Engineer: A helix glutamate, touched by all three CDR loops of our nanobody, marks this site on a Staphylococcus aspartate/glutamate racemase family protein.

The target is: MNDLKHIGILAITAPGASLTYRKLVKSAFQHPEINGHPDITLHSINYAKYKASKGKTNMGDSWSKLLKETITKLENAGAELIICPSNTPHKFYNDIIEEINVEWLHIVESSKNEILKKDYKKPLLLGTKETLISNTFEPFFKNTDVSLIKPNENEIDHINQIISDELIKDNITNDSKYFFESLIKKYRESDNIDSVILGCTELPIIIDESITDLHLVDTTQTLADYALEHAIKQ

The starting nanobody is: QVQLQESGGGLVQAGGSLRLSCAGSGRIQSFHSMAWFRQAPGKEREFVSSIYIKSAFKVYRDSVKGRFTIARDNAANAVYLQMNSLKPEDTAVYYCAALHFAYLDDYWGQGTQVTVSS

A model of the two together, with the target as the first chain:
């Protein structure tokens, strides 16, 4: 039986982080080569500190410092592998990774590995507006045969509105279901997409097998699955 | 500056085995992973397997998992791809690559031909 690295969860949002924790535990009990889940430590960032960092002129520096402090707390608690279920903190990944000793598994890296493993060629990326305009995903597919497809600007705004106004509140409307069904069908016809990346924790609430038969790449699920695989000590 | 040199390709009967080698020069330890890609005539280059430099974590394309094994030798600054149970569909030019994490240029070898006869 394999020894498992202690996993640290850097929690920005409580719903996303708790979902990731549950998926990680479930994946561990279903894994054919391991016996149960590893040690898991979750640190939820202090809300007042988070709000203060958003109000500063140098928001990037404040965020990077807060993330590094949180990773240090997780490492001091014994974490040997860090995951963060939120996409936005990963825009600081390159700066932070050079200043920490603990391994941090990037959320897009997990999705990239799954896409390459499954041989998907034309994934449609869905997510928040910040995720879609930040180009967080695009560099990971450079020099691969994967063509990352993104919605147009008006569609991005509409997706973001549904996430922020409905899905964060666990509210699913038939109009929003139809919108996503129609959006995916549109890109299947126009761009021959073969898969859909669900680039935030809220999207699986409304996008599932009932609205499309395309393959879905749930970034939260792939992060949990790949974190478990990375945790297996070699 | 990194230079990559593949070797070990050739002609083999279906069901046979080959071992590809990729020798690196330069600062390979600064890269995130080493990988094998392949390109058959008239097709786009496709992923085969990768291995992380620091953790030795391995990824395989589903169609080769269980048949191919990626390994590296830190002392020799080299990466290997052991290919067993070869099929005609595995016929391609195989490229070794040193991959940066996301934002820097990757480095590629010149490729080695693998031909699997039926």
């Amino acid at each position: 039986m394999n020894d498992l690295k202690h996993i640290g969860i850097l929690a920005i949002t409580a719903p996303g982080a708790s979902l990731t924790y549950r998926k990680l535990v479930k994946s561990a009990f279903q894994h054919p080569e391991i016996n149960g889940h590893p040690d898991i430590t979750l640190h939820s960032i202090n809300y007042a500190k988070y709000k203060a960092s958003k109000g500063k002129t140098n928001m990037g520096d404040s965020w990077s410092k807060l993330l590094k402090e949180t990773i240090t707390k997780l490492e001091n608690a014994g974490a040997e592998l860090i995951i963060c279920p939120s996409n936005t903190p990963h825009k600081f990944y390159n700066d932070i990774i050079e200043e920490i000793n603990v391994e941090w598994l990037h959320i897009v890296e997990s999705s990239k590995n799954e896409i390459l493993k499954k041989d998907y060629k034309k994934p449609l990326l869905l997510g928040t507006k910040e995720t879609l305009i930040s180009n967080t995903f695009e560099p990971f597919f450079k020099n691969t045969d994967v063509s990352l497809i993104k919605p147009n600007e008006n569609e991005i705004d509409h997706i973001n509105q549904i996430i922020s106004d409905e899905l964060i509140k666990d509210n699913i409307t038939n109009d929003s279901k139809y919108f996503f069904e129609s959006l995916i069908k549109k890109y299947r016809e126009s761009d021959n997409i073969d898969s859909v990346i669900l680039g935030c924790t809220e999207l699986p609430i409304i996008i599932d097998e009932s609205i499309t038969d395309l393959h879905l790449v749930d970034t939260t699920q792939t992060l949990a699955d790949y974190a478990l695989e990375h945790a297996i000590k070699q | 500056q990194v230079q990559l040199q593949e070797s070990g390709g050739g002609l083999v009967q279906a069901g046979g085995s080959l071992r590809l080698s990729c020798a690196g020069s330069g600062r390979i330890q600064s890269f995130h992973s080493m990988a094998w890609f392949r390109q058959a005539p008239g097709k786009e280059r496709e992923f085969v397997s990768s291995i992380y430099i620091k953790s030795a974590f391995k990824v395989y394309r589903d169609s080769v998992k269980g048949r191919f094994t990626i390994a590296r030798d830190n002392a020799a600054n080299a990466v290997y791809l052991q290919m067993n149970s070869l099929k005609p569909e595995d016929t391609a030019v195989y490229y070794c690559a040193a991959l940066h994490f996301a934002y820097l240029d990757d480095y590629w070898g010149q490729g080695t031909q693998v031909t699997v006869s039926s």

Analyst: Numbering is sequential along each chain, with no antibody scheme. All structures and binding changes are computed, and no measurement confirms them. Each trial is compared with the parent, the best design so far.

Engineer: Binder Phe101, in CDR3, rests against target Tyr93, His106, Glu109 and Phe140. After Phe101→Arg, does the nanobody bind more or less avidly?

Analyst: Apparently neither; predicted binding is about level, so the parent stays. Arginine still contacts Tyr93 and Phe140, hydrogen-bonds to Tyr93 and forms a salt bridge with Glu109, perhaps offsetting the lost His106 contact.

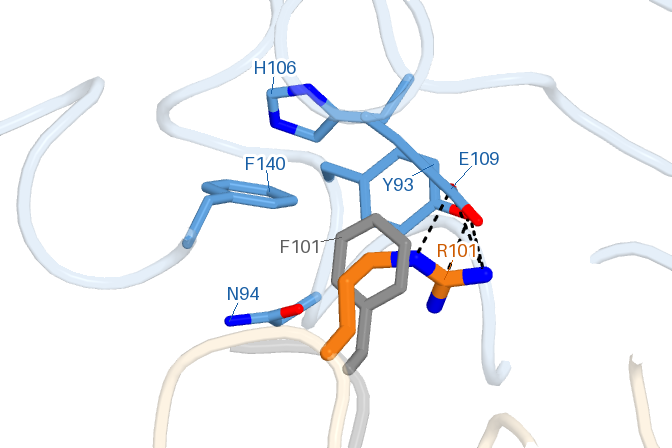
Phe101→Arg, with the old side chain gray, the new one orange, and target residues including Tyr93, Glu109 and Phe140 blue. Throughout, dashed lines are the polar contacts of just the one model drawn; the discussion ignores those that don't recur across predictions.

Engineer: Binder Ser55, in CDR2, only grazes target Glu103 and Gln234. Would Ser55→Leu make binding worse or better?

Analyst: Far worse, by prediction. Leucine lies against target His230. Its bulk may fit poorly, though the contacts hardly explain so large a drop.

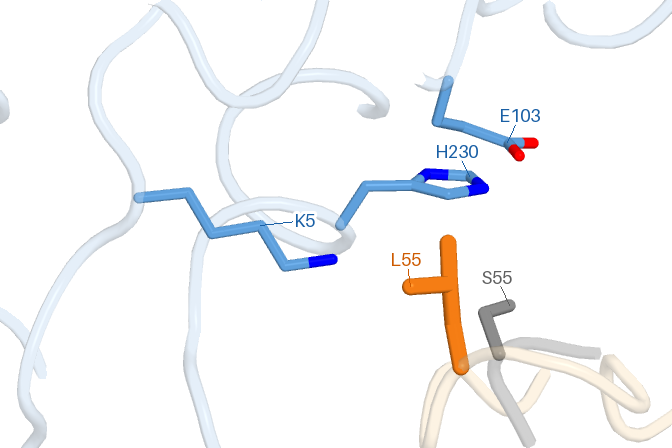
Ser55→Leu beside target Lys5, Glu103 and His230.

Engineer: Binder Asp105, in CDR3, forms a salt bridge with target Lys142. Is Asp105→Asn affinity-enhancing, affinity-reducing or neutral?

Analyst: Neutral in the model, and not kept. Uncharged asparagine scarcely meets Lys142, suggesting that the bridge contributes little.

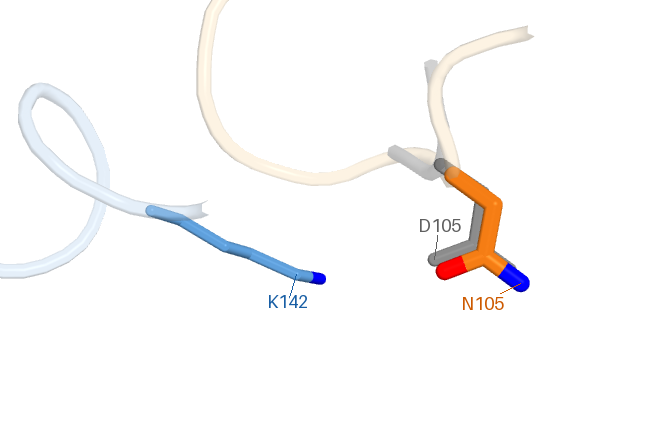
Asp105→Asn beside target Lys142.

Engineer: Binder Phe57, in CDR2, nestles against target Tyr226, Glu229 and His230. Weaker or stronger with Phe57→Leu?

Analyst: Much weaker, as computed. Leucine keeps Glu229 and His230 but loses Tyr226, while binder Ser55 gains a hydrogen bond to His230. The smaller, branched side chain probably cannot cover this helix face as the ring does.

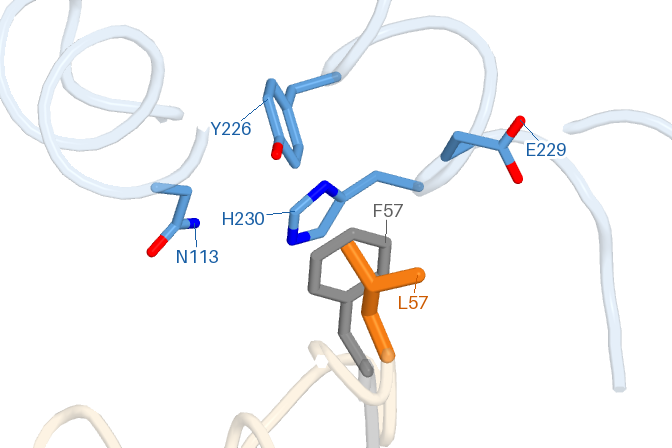
Phe57→Leu with target Tyr226, Glu229 and His230.

Engineer: Binder His32, in CDR1, hydrogen-bonds to target Glu109. After His32→Tyr, how well does the nanobody bind?

Analyst: Probably less well, the prediction says. Tyrosine touches Glu109 without the hydrogen bond. Losing that polar pairing seems to outweigh new bonds from binder Ser55 and the Ala102 backbone to target His230 and Lys142.

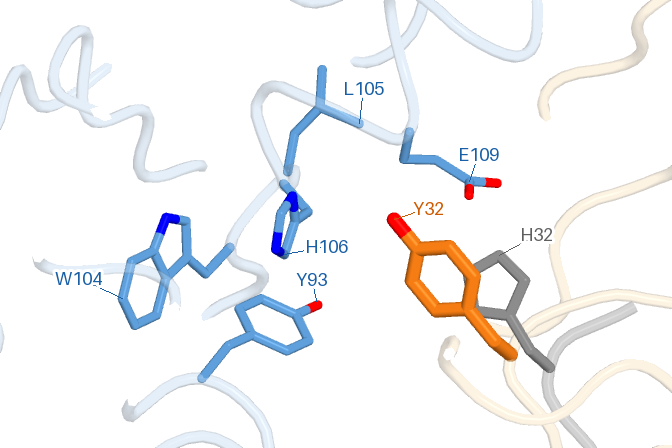
His32→Tyr with target Trp104, His106 and Glu109.

Engineer: Binder Val59, in CDR2, sits against target Asn113. Is Val59→Asn tolerated without loss of affinity?

Analyst: No, predicted affinity falls sharply. Asparagine keeps the contact and even hydrogen-bonds to the Asn113 backbone. Stripping water from its amide may cost more than that bond returns.

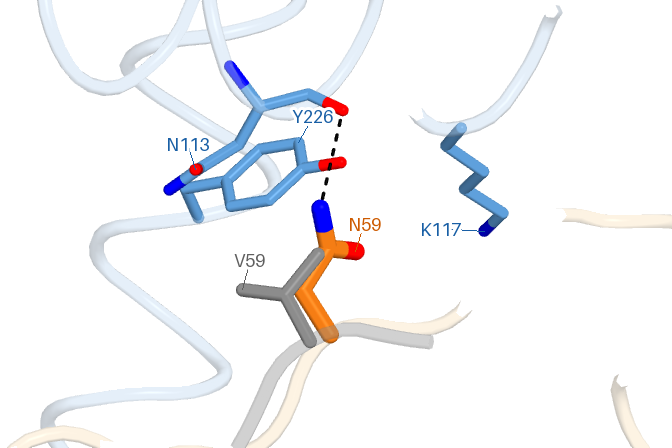
Val59→Asn with target Asn113, Lys117 and Tyr226.

Engineer: Binder Phe57 still lies on target Tyr226, Glu229 and His230. After Phe57→Gly, is binding more or less avid?

Analyst: Far less avid, it seems from the model. Glycine makes no lasting target contact, which supports the idea that this patch needs a broad side chain.

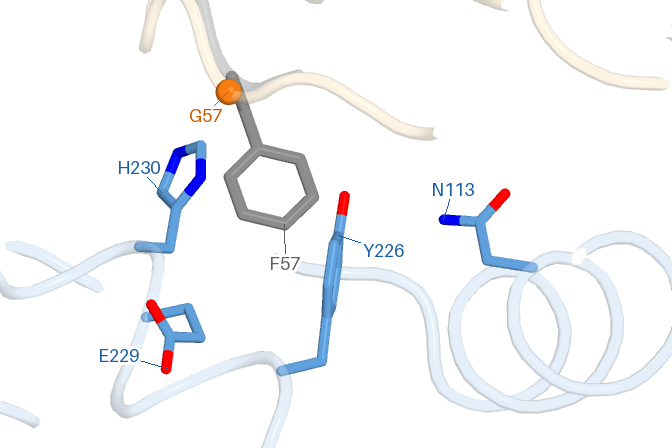
Phe57→Gly with target Tyr226, Glu229 and His230.

Engineer: Back at binder Ser55, which brushes target Glu103 and Gln234, would Ser55→Gly make binding worse or better?

Analyst: Much worse, as predicted. Glycine has no stable contact. Since leucine also suffers, serine may offer a small polar group without glycine's flexibility, but the contacts leave the cause open.

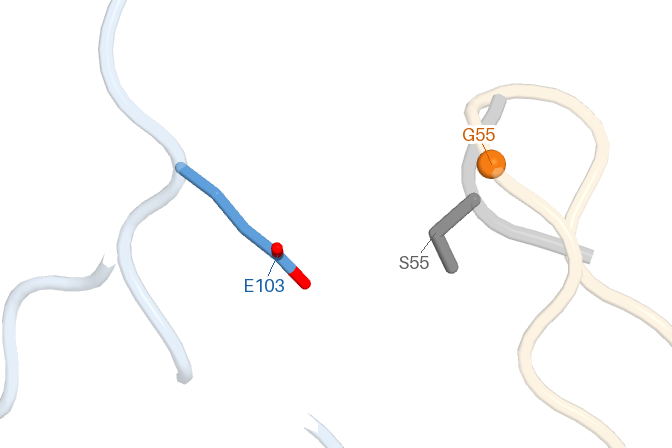
Ser55→Gly beside target Glu103.

Engineer: How would you classify Phe57→Met, replacing the binder's ring against target Tyr226, Glu229 and His230?

Analyst: Affinity-reducing, by computation. Methionine reaches the same residues, and its penalty is milder than leucine's or glycine's. Coverage seems to help, with a rigid aromatic face suiting Tyr226 and His230 better than a flexible chain.

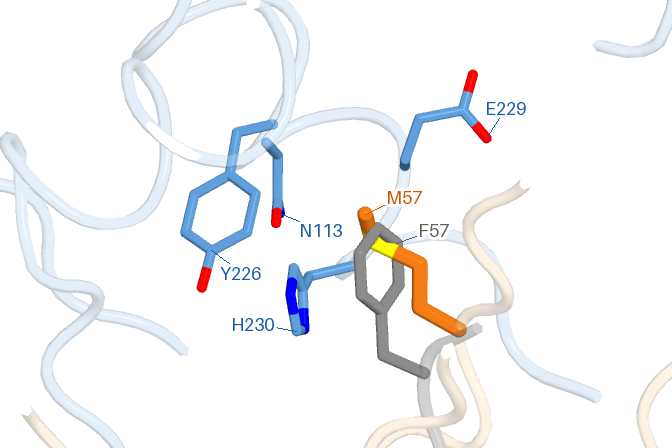
Phe57→Met with target Tyr226, Glu229 and His230.

Engineer: Binder Asp106, in CDR3, hydrogen-bonds to target Asn143. Weaker or stronger with Asp106→Glu?

Analyst: Stronger in the prediction, so this becomes the parent. Glutamate keeps the bond. Binder His32 gains packing against target Glu109, and framework Phe37 against target Thr144. However, binder Phe101 leaves Tyr93, His106 and Phe140, and binder Glu46 approaches the target's like-charged Asp145. The extra methylene may let the interface settle differently while holding Asn143.

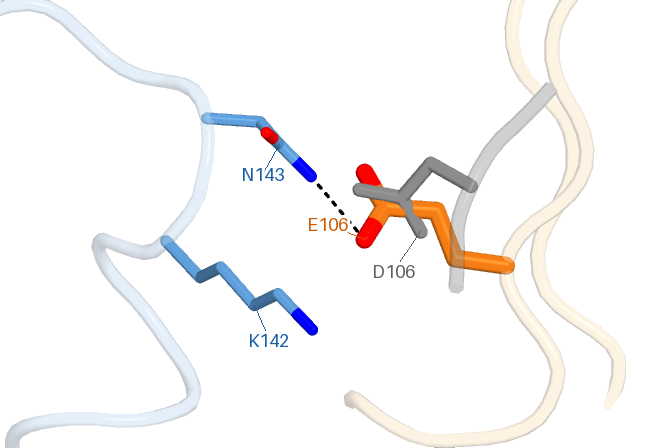
Asp106→Glu beside target Lys142 and Asn143.

Engineer: In this parent, CDR3 Ala102 tucks against target Tyr93 and Phe140. How well does it bind after Ala102→Lys?

Analyst: Probably less well, as modelled. Lysine lies against target Glu98, which binder Phe101 no longer touches, and binder Tyr103 loses its hydrogen bond to target Asn94 and its contact with Pro139. A long, charged chain likely cannot fit alanine's aromatic niche.

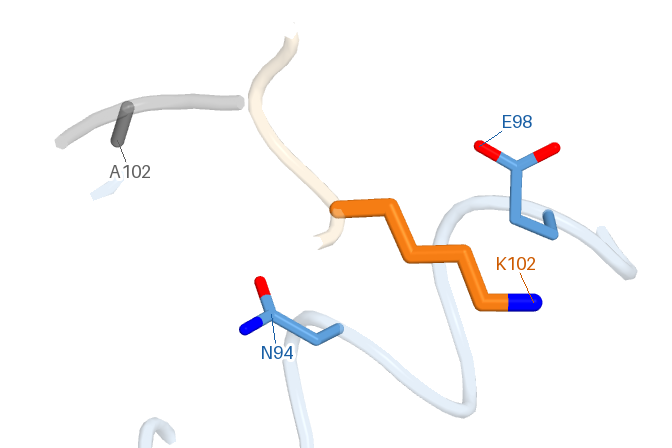
Ala102→Lys near target Asn94 and Glu98, with the old binder overlaid on the new pose.

Engineer: Binder His32 now both presses against target Glu109 and hydrogen-bonds to it. Is His32→Arg tolerated without loss of affinity?

Analyst: Yes, and predicted affinity even improves, so the edit joins Glu106 in the parent. Arginine forms a salt bridge with Glu109 and a hydrogen bond to the backbone of target Trp104. Its length and positive charge plausibly let it serve both partners.

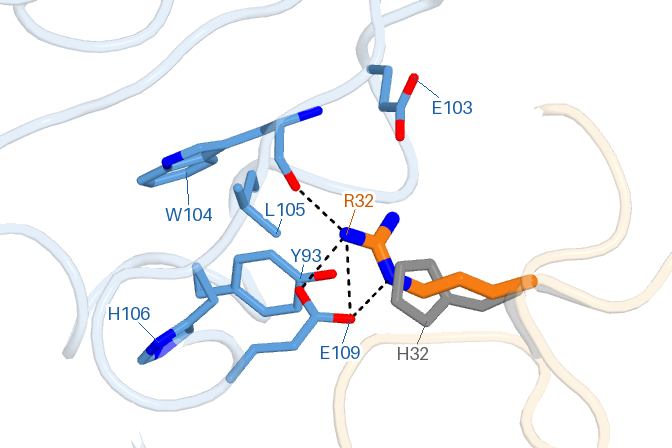
His32→Arg with target Trp104 and Glu109.

Engineer: With Arg32 present, binder Ala102 contacts target Tyr93, Glu109 and Phe140, and its backbone hydrogen-bonds to Tyr93. After Ala102→Lys here, is binding more or less avid?

Analyst: Less avid, the model suggests. Lysine again moves to target Glu98, its backbone now bonding to Asn94. Binder Arg32 loses its bond to Trp104, and binder Tyr103 its bond to Asn94. The bulk appears to disturb neighbouring contacts in either parent.

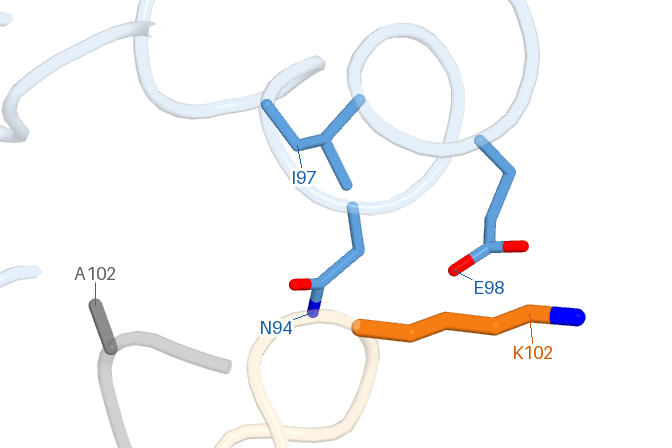
Ala102→Lys near target Asn94, Ile97 and Glu98, with the old binder overlaid on the new pose.

Engineer: Binder Arg32 links target Glu109 and the Trp104 backbone. Would Arg32→Ser make binding worse or better?

Analyst: Worse, by prediction. Serine keeps no steady hold on the target, and binder Tyr103 loses its bond to target Asn94. Polarity without reach seems insufficient here.

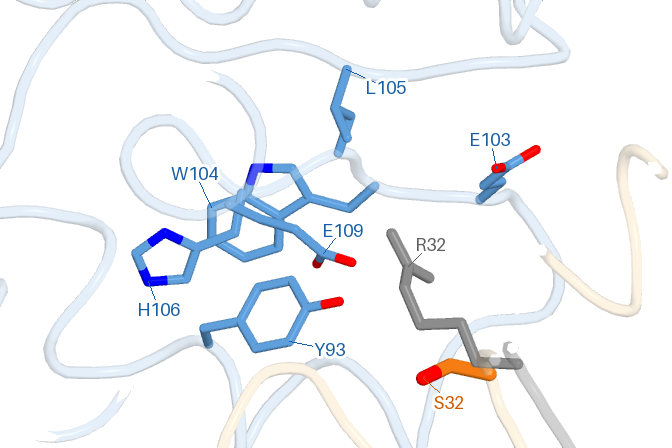
Arg32→Ser with target Trp104 and Glu109.

Engineer: Which design is best overall?

Analyst: The one carrying Asp106→Glu and His32→Arg. It is predicted to bind far better than the start, with a confidently modelled interface.

Its sequence is: QVQLQESGGGLVQAGGSLRLSCAGSGRIQSFRSMAWFRQAPGKEREFVSSIYIKSAFKVYRDSVKGRFTIARDNAANAVYLQMNSLKPEDTAVYYCAALHFAYLDEYWGQGTQVTVSS

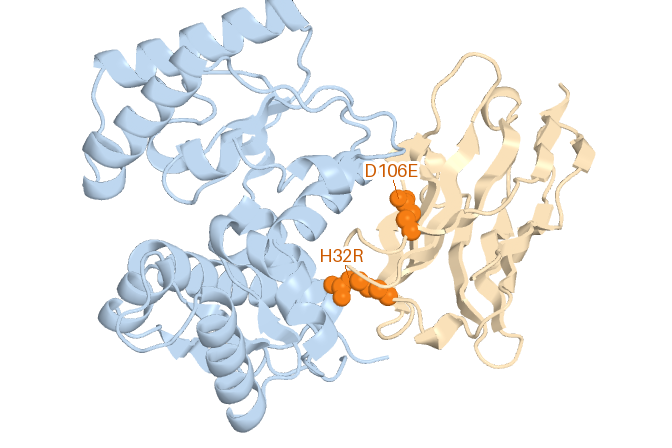
The final complex, target pale blue and binder pale orange, with binder Arg32 and Glu106 as orange spheres.

Engineer: What does this target want from a binder?

Analyst: The predictions favor a long, positive side chain at binder position 32, reaching target Glu109 and the Trp104 backbone. In CDR2 they favor aromatic Phe57 across target Tyr226, Glu229 and His230, nonpolar Val59 against target Asn113, and serine at 55. In CDR3 they favor small Ala102 against target Tyr93 and Phe140, and glutamate over aspartate at 106, facing target Asn143. Binder Tyr52, Tyr103 and framework Phe47, Arg61 and Asp62 also make contacts, though no trial tests them.

In the starting design, arginine at 101 and asparagine at 105 look neutral. The predictions disfavor removing the ring at 57, leucine or glycine at 55, asparagine at 59, lysine at 102, and tyrosine or serine at 32.